Q: What is the target, and where does the binder sit?

A: The target is HigB, the toxin of a toxin-antitoxin system from Pseudomonadota. The binder, a nanobody, sits across a helical surface and a neighbouring loop. Every structure and outcome here is computed, with no binding measurements behind it.

Q: The HigB sequence is: MILNFKNKDLRDFFQTGKSSKIAPDLQKRIMGRLDVLDQINNLAELKSVPGFKFHSLNGFDPTRYTIHVNGPWCITFEFSEGDVAQVDLEQYH

The starting nanobody is: EVQLVESGGGLVQPGGSLTLSCAASGSIYSIDTMAWYRQAPGKKRELVAEIDDDGSTYYMDSVKGRFTISRDNAKNSVYLQMNSLRAEDTAVYYCAALIYVIGGSAGVHWGQGTLVTVSS

Computed backbone of the complex, before any changes:
């Protein structure tokens, strides 16, 4: 279950299916990724999702994880006891 | 309600070639990334190659230059062309895809697997 979002625009998009802030060409991929995150029970499930390139990020406490969206875009989050939290949409290089 | 069916596995000699096919059917709204995984006896399942809906690809290091993934969006199908096959490519190959189901949410769907044996 996704408990909360760090990114308010991402939260509003997940709840409504619509956004004026998220690029239209990313919206379907982002929603699909959020759907999967909302359904998982453990992190190991993410290792076998096509296209996710799931891994942990260094330097965070609690640990943050990342999954790939498209190009430089990724979704980042924390995970504890079957729940996903602090979900964000980030660009990295 | 969604089904992935692999085909094209078989016995081939080292250096030989094989083409794997996988077709998705059922209540499909759209398909995101399609991928091939493999599992050799006594080993963990591993990602071999994947292709997104824009045609971008990824390959594991040991198959780069030998394997080519492609997809046909009109047929909801993904293919794996395997050339220069080696004994270590022997495994059950599984098709997987991230699929939006009509009237549902996105989820990962798996085929039943097709056996590839590379043996002299």
């Amino acid at each position: 279950m996704i408990l909360n979002f760090k990114n308010k625009d991402l939260r509003d998009f997940f709840q409504t299916g619509k956004s004026s802030k998220i690029a239209p060409d990313l919206q379907k991929r982002i929603m699909g990724r959020l759907d999967v995150l909302d359904q998982i029970n453990n992190l190991a499930e993410l290792k076998s999702v096509p296209g996710f390139k799931f891994h942990s990020l260094n330097g965070f406490d609690p640990t943050r994880y990342t999954i790939h969206v498209n190009g430089p875009w990724c979704i980042t989050f924390e995970f504890s006891e079957g729940d996903v939290a602090q979900v964000d949409l980030e660009q990295y290089h | 309600e969604v089904q992935l069916v692999e085909s094209g596995g078989g016995l081939v000699q080292p250096g030989g070639s094989l083409t794997l096919s996988c077709a998705a059917s059922g209540s499909i709204y759209s398909i995101d990334t399609m991928a091939w995984y493999r599992q050799a006896p006594g080993k963990k399942r591993e990602l071999v190659a994947e292709i997104d809906d824009d045609g971008s690809t990824y390959y594991m290091d040991s198959v780069k230059g030998r394997f080519t993934i492609s997809r046909d969006n009109a047929k909801n199908s993904v293919y794996l062309q395997m050339n220069s096959l080696r004994a270590e490519d022997t495994a059950v190959y599984y098709c997987a895809a991230l699929i939006y189901v009509i009237g549902g949410s996105a989820g990962v769907h798996w085929g039943q697997g097709t056996l590839v044996t590379v043996s002299s």

Numbering runs sequentially along each chain, not by an antibody scheme. Is it true that Asp52Ala, in CDR2, leaves predicted binding unaffected?

A: Yes, essentially unaffected. Asp52 forms a salt bridge with HigB's Arg29, which alanine only grazes, so that bridge seems dispensable here. The starting sequence remains the working design, changing only when a variant improves on it.

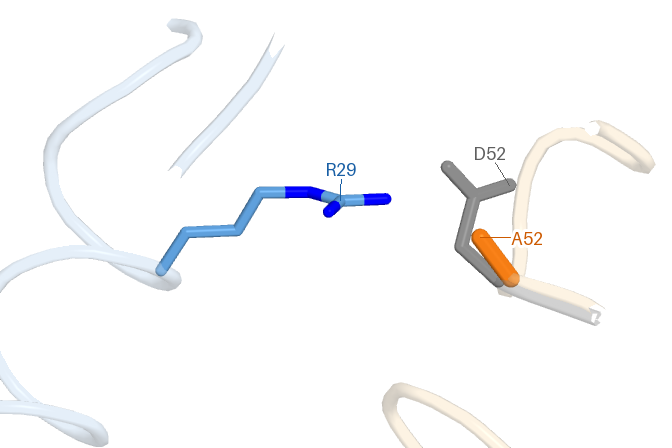
Asp52Ala is shown beside HigB's Arg29, with the old side chain gray, the new one orange and target residues blue. These views use one predicted model apiece and draw its polar contacts as dashes; the discussion ignores those that don't recur across predictions.

Q: Which direction does predicted affinity move with Ala106His, in CDR3?

A: Sharply downward. Ala106 rests against HigB's Gly32 while its backbone hydrogen-bonds to Asp35 and Gln39. With histidine, the nanobody cannot be placed reliably, probably because a ring does not fit so close to the helix.

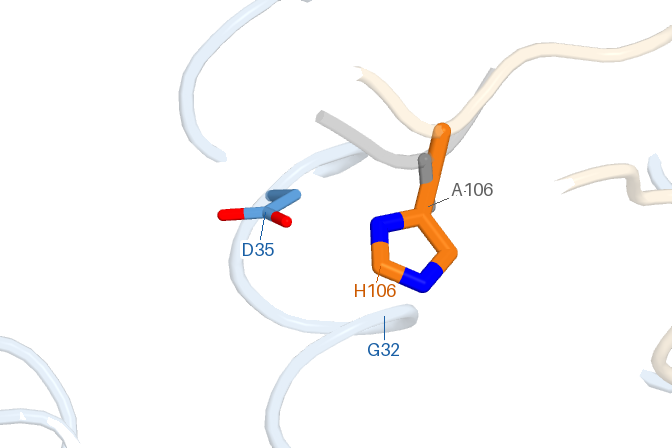
Ala106His is shown with HigB's Gly32 and Asp35.

Q: How does Asp52Pro affect recognition of the target?

A: Predicted recognition looks essentially the same. Proline makes no lasting target contact, but the nanobody's Asp54 picks up a salt bridge to HigB's Arg29, which may offset the one lost.

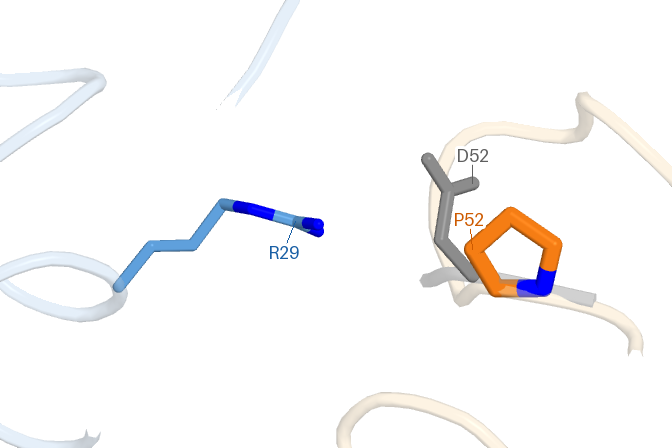
Asp52Pro is shown beside HigB's Arg29.

Q: Suppose Ser105Thr is present in CDR3. Does the nanobody become a poorer binder?

A: No, it is predicted to be about as good as before. Both side chains carry a hydroxyl, and both residues lie against HigB's Asp35 and hydrogen-bond to Gln39. The extra methyl adds nothing evident.

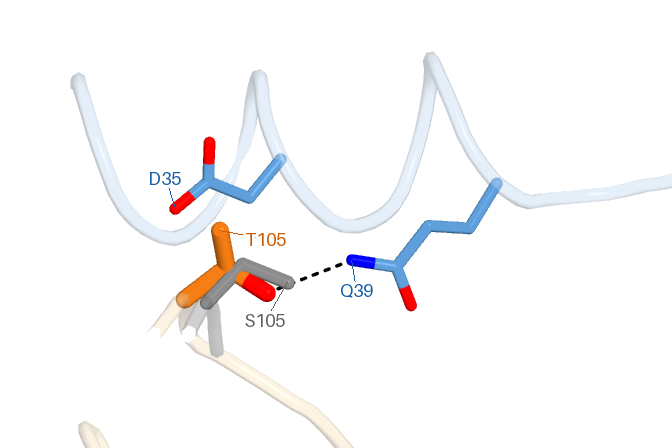
Ser105Thr is shown with HigB's Asp35 and Gln39.

Q: What do you expect Tyr100Phe, in CDR3, to do to binding strength, if anything?

A: It is predicted to strengthen it, and joins the working design. The ring still sits against HigB's Lys28 and Gly32, though the hydrogen bonds to their backbone go. Perhaps those bonds do not repay the cost of taking the hydroxyl out of water. The nanobody's Asp54 also gains a salt bridge to HigB's Arg29, so the cause is uncertain.

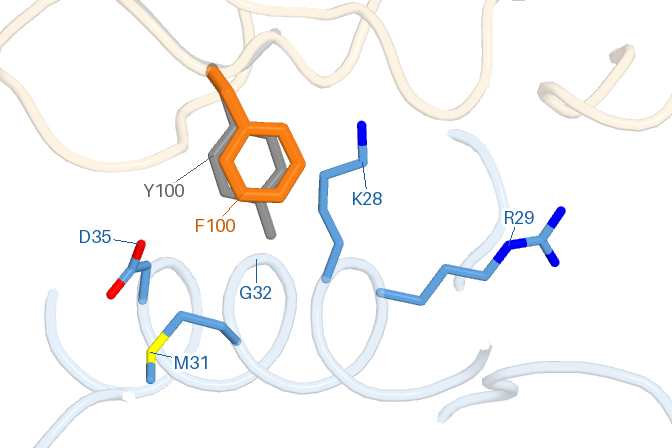
Tyr100Phe is shown among HigB's Lys28, Arg29, Met31, Gly32 and Asp35.

Q: Is it true that Asp32Trp, in CDR1, leaves binding unaffected?

A: No, predicted binding drops steeply. In the working design, Asp32 pairs with HigB's Arg33. Tryptophan removes the negative charge and adds bulk, and no dependable complex emerges.

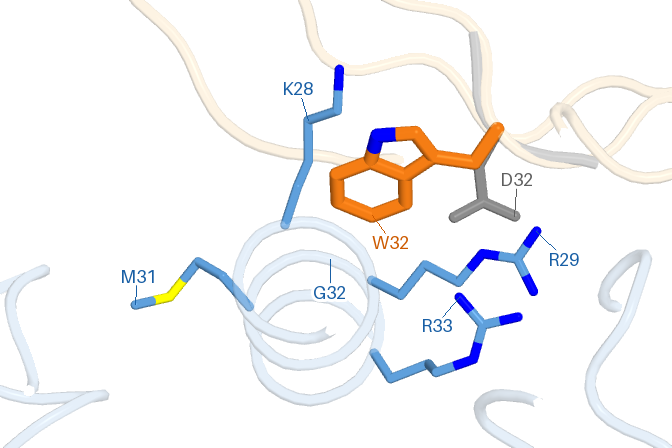
Asp32Trp is laid onto the earlier design's pose, near HigB's Arg29, Gly32 and Arg33.

Q: Which way does affinity move with Glu50Asp, in CDR2?

A: Downward, in the prediction. Glu50 hydrogen-bonds to the backbone of Gly51 in the target's loop, whereas the shorter aspartate forms a salt bridge with HigB's Lys53. The charge is unchanged, which suggests that reach matters.

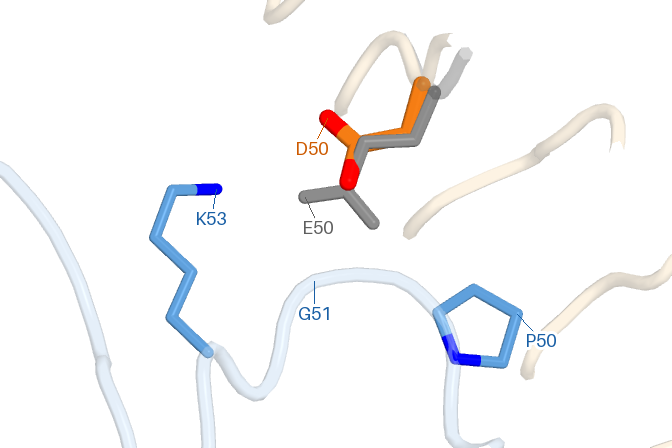
Glu50Asp is shown with HigB's Pro50, Gly51 and Lys53.

Q: What effect do Glu50Gln and the CDR3 edit Gly107Ser together have on recognition?

A: Predicted recognition suffers badly. Glutamine keeps the hydrogen bond to HigB's Gly51. Gly107 brushes HigB's Gln39, and serine brushes Val36 as well, while the nanobody's Asp54 loses its bridge to the target's Arg29. Lost charge or lost glycine flexibility could be responsible, but neither edit is isolated.

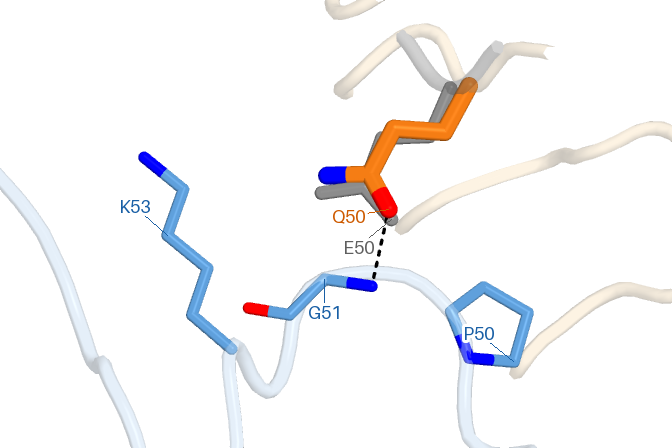
Glu50Gln is shown with HigB's Pro50, Gly51 and Lys53.

Q: Suppose the variant carries Asp32Ser. Is it a poorer binder?

A: Yes, it is predicted to be far poorer, with no trustworthy placement on the target. Small serine fares badly just as large tryptophan does, so the likely problem is losing the charge that pairs with HigB's Arg33.

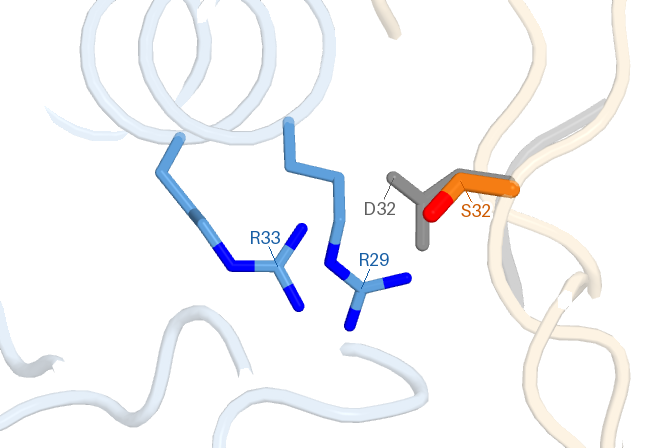
Asp32Ser is shown with HigB's Arg29 and Arg33.

Q: What would you expect Ala106Arg to do to binding?

A: I expect it to weaken binding greatly. Alanine's close fit against HigB's Gly32 gives way to an uncertain complex. Although the target's acidic Asp35 is nearby, arginine, like histidine, seems too large.

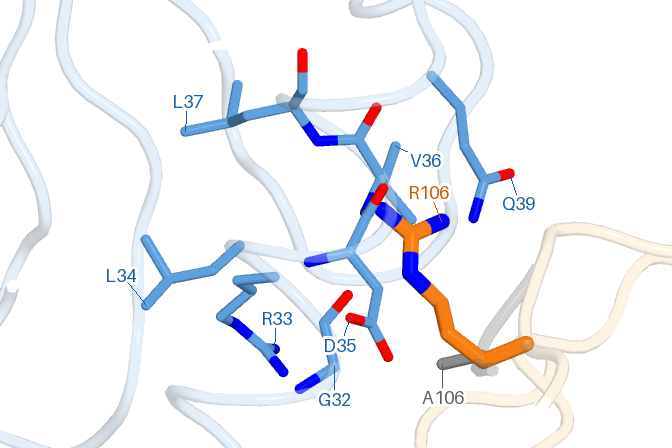
Ala106Arg is laid onto the earlier design's pose, near HigB's Gly32, Asp35, Val36 and Gln39.

Q: Is binding unaffected by Leu98Asp, in CDR3?

A: No, predicted binding falls a long way. Leu98 lightly contacts HigB's Arg33, Val36, Pro50 and Phe52, and the aspartate variant finds no convincing position. Burying a charge in that mostly nonpolar patch is probably costly.

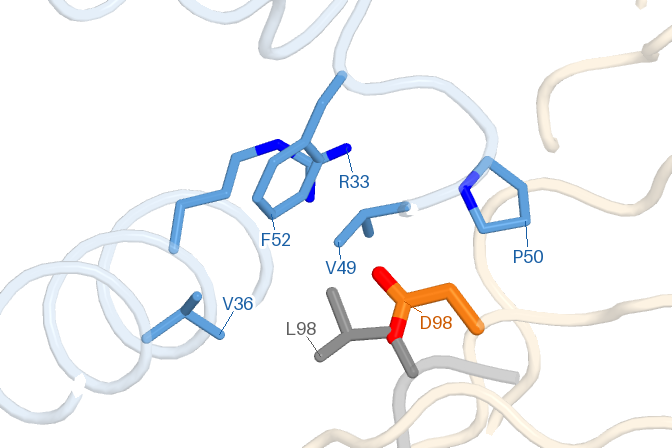
Leu98Asp is shown among HigB's Arg33, Val36, Val49, Pro50 and Phe52.

Q: Where does affinity go with Asp53Tyr in CDR2 plus Ala96Tyr at the base of CDR3?

A: Far downward, as modelled. Asp53 forms a salt bridge with HigB's Arg29, and Ala96 just reaches the target's Pro50. With both tyrosines, the binding arrangement is unresolved. Lost charge, crowding or both could explain it.

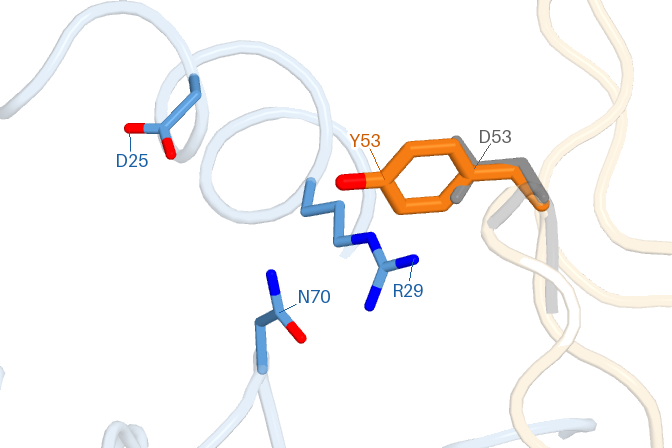
Asp53Tyr is laid onto the earlier design's pose, near HigB's Asp25, Arg29 and Asn70.

Q: How does Phe100Trp change recognition of HigB?

A: Predicted recognition suffers. Phenylalanine covers HigB's Lys28 and Gly32, while tryptophan lies against Lys28 and Met31. A glycine leaves a shallow hollow on a helix, and the smaller ring may fit it better.

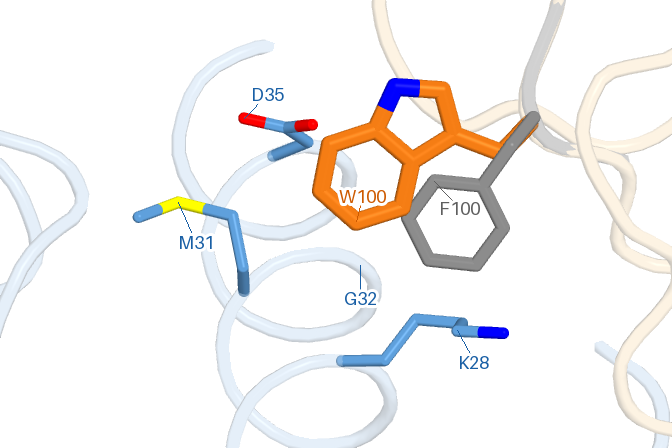
Phe100Trp is shown with HigB's Lys28, Met31, Gly32 and Asp35.

Q: Suppose Leu98Phe and Ala106Gly are both present. Does that make a poorer binder?

A: Yes, a poorer one is predicted. Phe98 makes fuller contact than leucine, against HigB's Val36, Val49 and Phe52, but Gly106 loses alanine's steady hold on the helix. Elsewhere, the nanobody's Tyr29 settles against HigB's Lys28 as Ser30 loses its hydrogen bond to that lysine. The nanobody's Asp32 gains a bridge to HigB's Arg29, while its Asp52 and Asp54 lose theirs. Neither edit can be blamed alone.

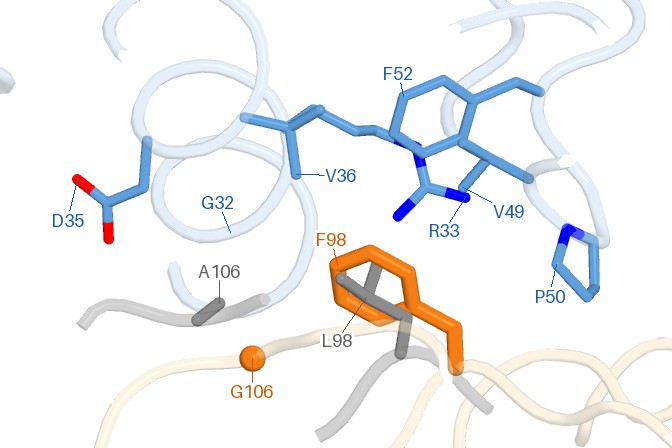
Leu98Phe and Ala106Gly are shown with HigB's Gly32, Asp35, Val36, Val49 and Phe52.

Q: What, if anything, should Glu50Tyr do to binding strength?

A: It is expected to weaken it severely. Glutamate reaches the backbone of HigB's Gly51, while the tyrosine variant has no well-defined place on the target. With aspartate also doing worse, this position seems to want glutamate's shape, and possibly its charge.

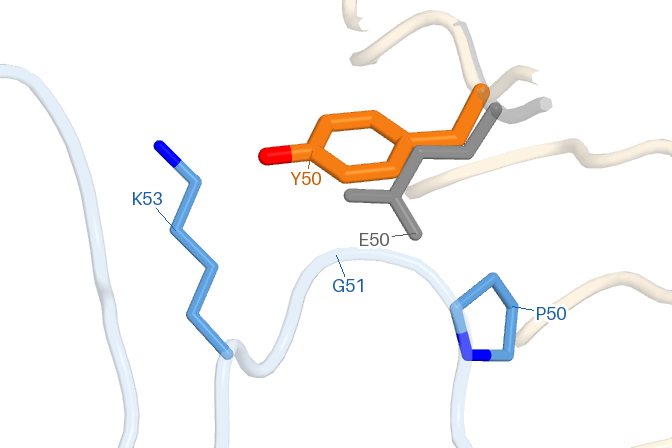
Glu50Tyr is shown with HigB's Pro50, Gly51 and Lys53.

Q: Is it true that Asp52Leu leaves binding as it is?

A: No, computed binding drops sharply. The bridge to HigB's Arg29 goes, and leucine makes no stable contact. That alone does not explain the drop, since alanine and proline are tolerated in the starting design. Leucine's greasy bulk may matter, or the Phe100 now present.

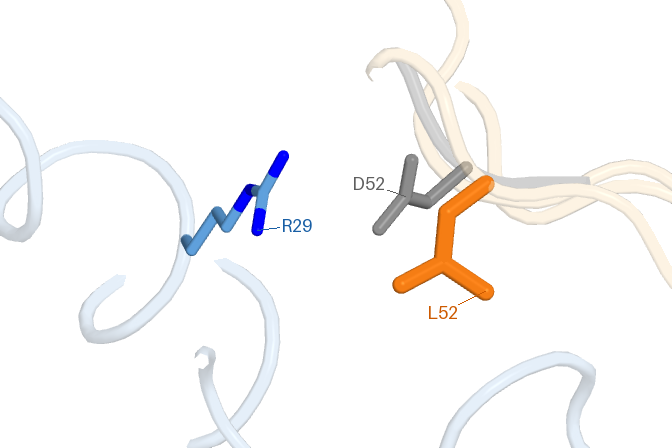
Asp52Leu is shown beside HigB's Arg29.

Q: Which direction does affinity take with Asp54Gly, in CDR2?

A: Upward, by prediction, so the working design takes on Gly54. The salt bridge to HigB's Arg29 dwindles to a glancing contact, which does not explain the gain. Glycine might ease the loop's turn or reduce repulsion beside the nanobody's Asp52 and Asp53.

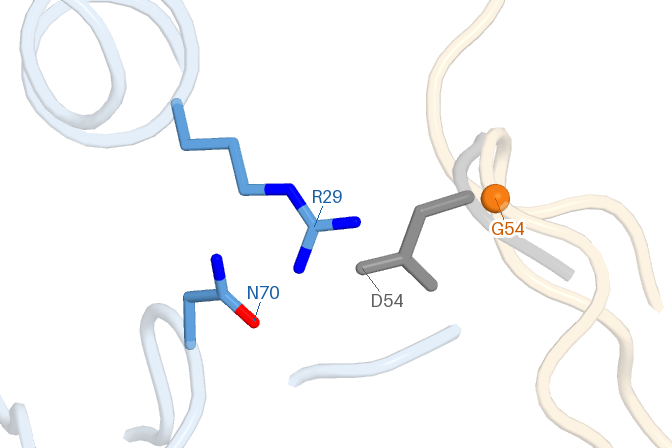
Asp54Gly is shown with HigB's Arg29 and Asn70.

Q: How do Gly54Glu and Ser105Arg together affect recognition?

A: Predicted recognition improves, and both enter the working design. Glu54 only skims HigB's Arg29, as glycine does, along with Asn70. Arg105 gives up serine's hydrogen bond to HigB's Gln39, but lies along Asp35 and Asp38 and forms salt bridges with both. A long, positive side chain plausibly suits that acidic patch, though the two edits' contributions cannot be separated.

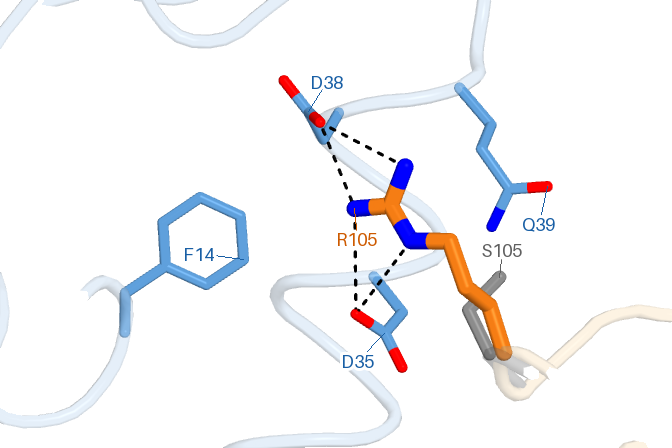
Ser105Arg is shown with HigB's Phe14, Asp35, Asp38 and Gln39.

Q: Which variant ranks highest overall?

A: The one differing from the start by Asp54Glu, Tyr100Phe and Ser105Arg. It is predicted to bind far better than the start, with a confidently modelled interface. Its sequence is: EVQLVESGGGLVQPGGSLTLSCAASGSIYSIDTMAWYRQAPGKKRELVAEIDDEGSTYYMDSVKGRFTISRDNAKNSVYLQMNSLRAEDTAVYYCAALIFVIGGRAGVHWGQGTLVTVSS

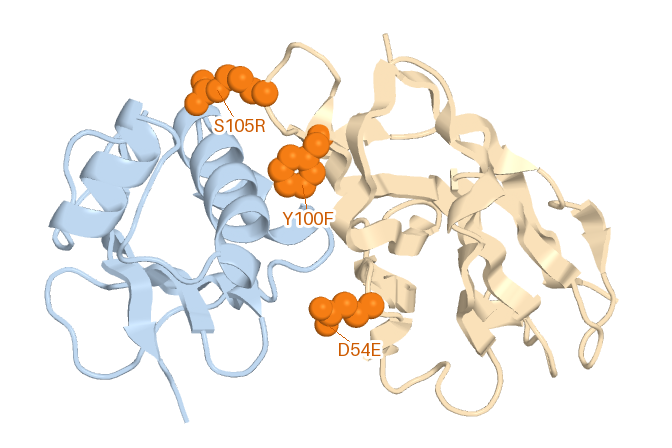
The whole final complex shows HigB in pale blue and the nanobody in pale orange, with side chains that differ from the start as orange spheres.

Q: What does this target want from a binder?

A: The predictions favor matching charges along the helix. Its basic part takes the nanobody's Asp32 against HigB's Arg33, and Asp52 and Asp53 against HigB's Arg29. Its acidic part accommodates the nanobody's Arg105, favored in company with Glu54. Between them, HigB's Gly32 suits a plain phenyl ring at nanobody position 100 and a small alanine at 106, whose backbone hydrogen-bonds to the target.

Against the target's Ser48 to Phe52 stretch, they favor the nanobody's Glu50 for a backbone hydrogen bond and its nonpolar Leu98. The nanobody's Thr33, Ala35, Tyr37, Val108 and Trp110 also pack there, though no variant tests them.

On the nanobody, the predictions argue against losing the acid at 32, replacing Glu50, putting leucine at 52 or aspartate at 98, and adding bulk at 100 or 106. Nor do they reward every salt bridge: position 54 does better without one.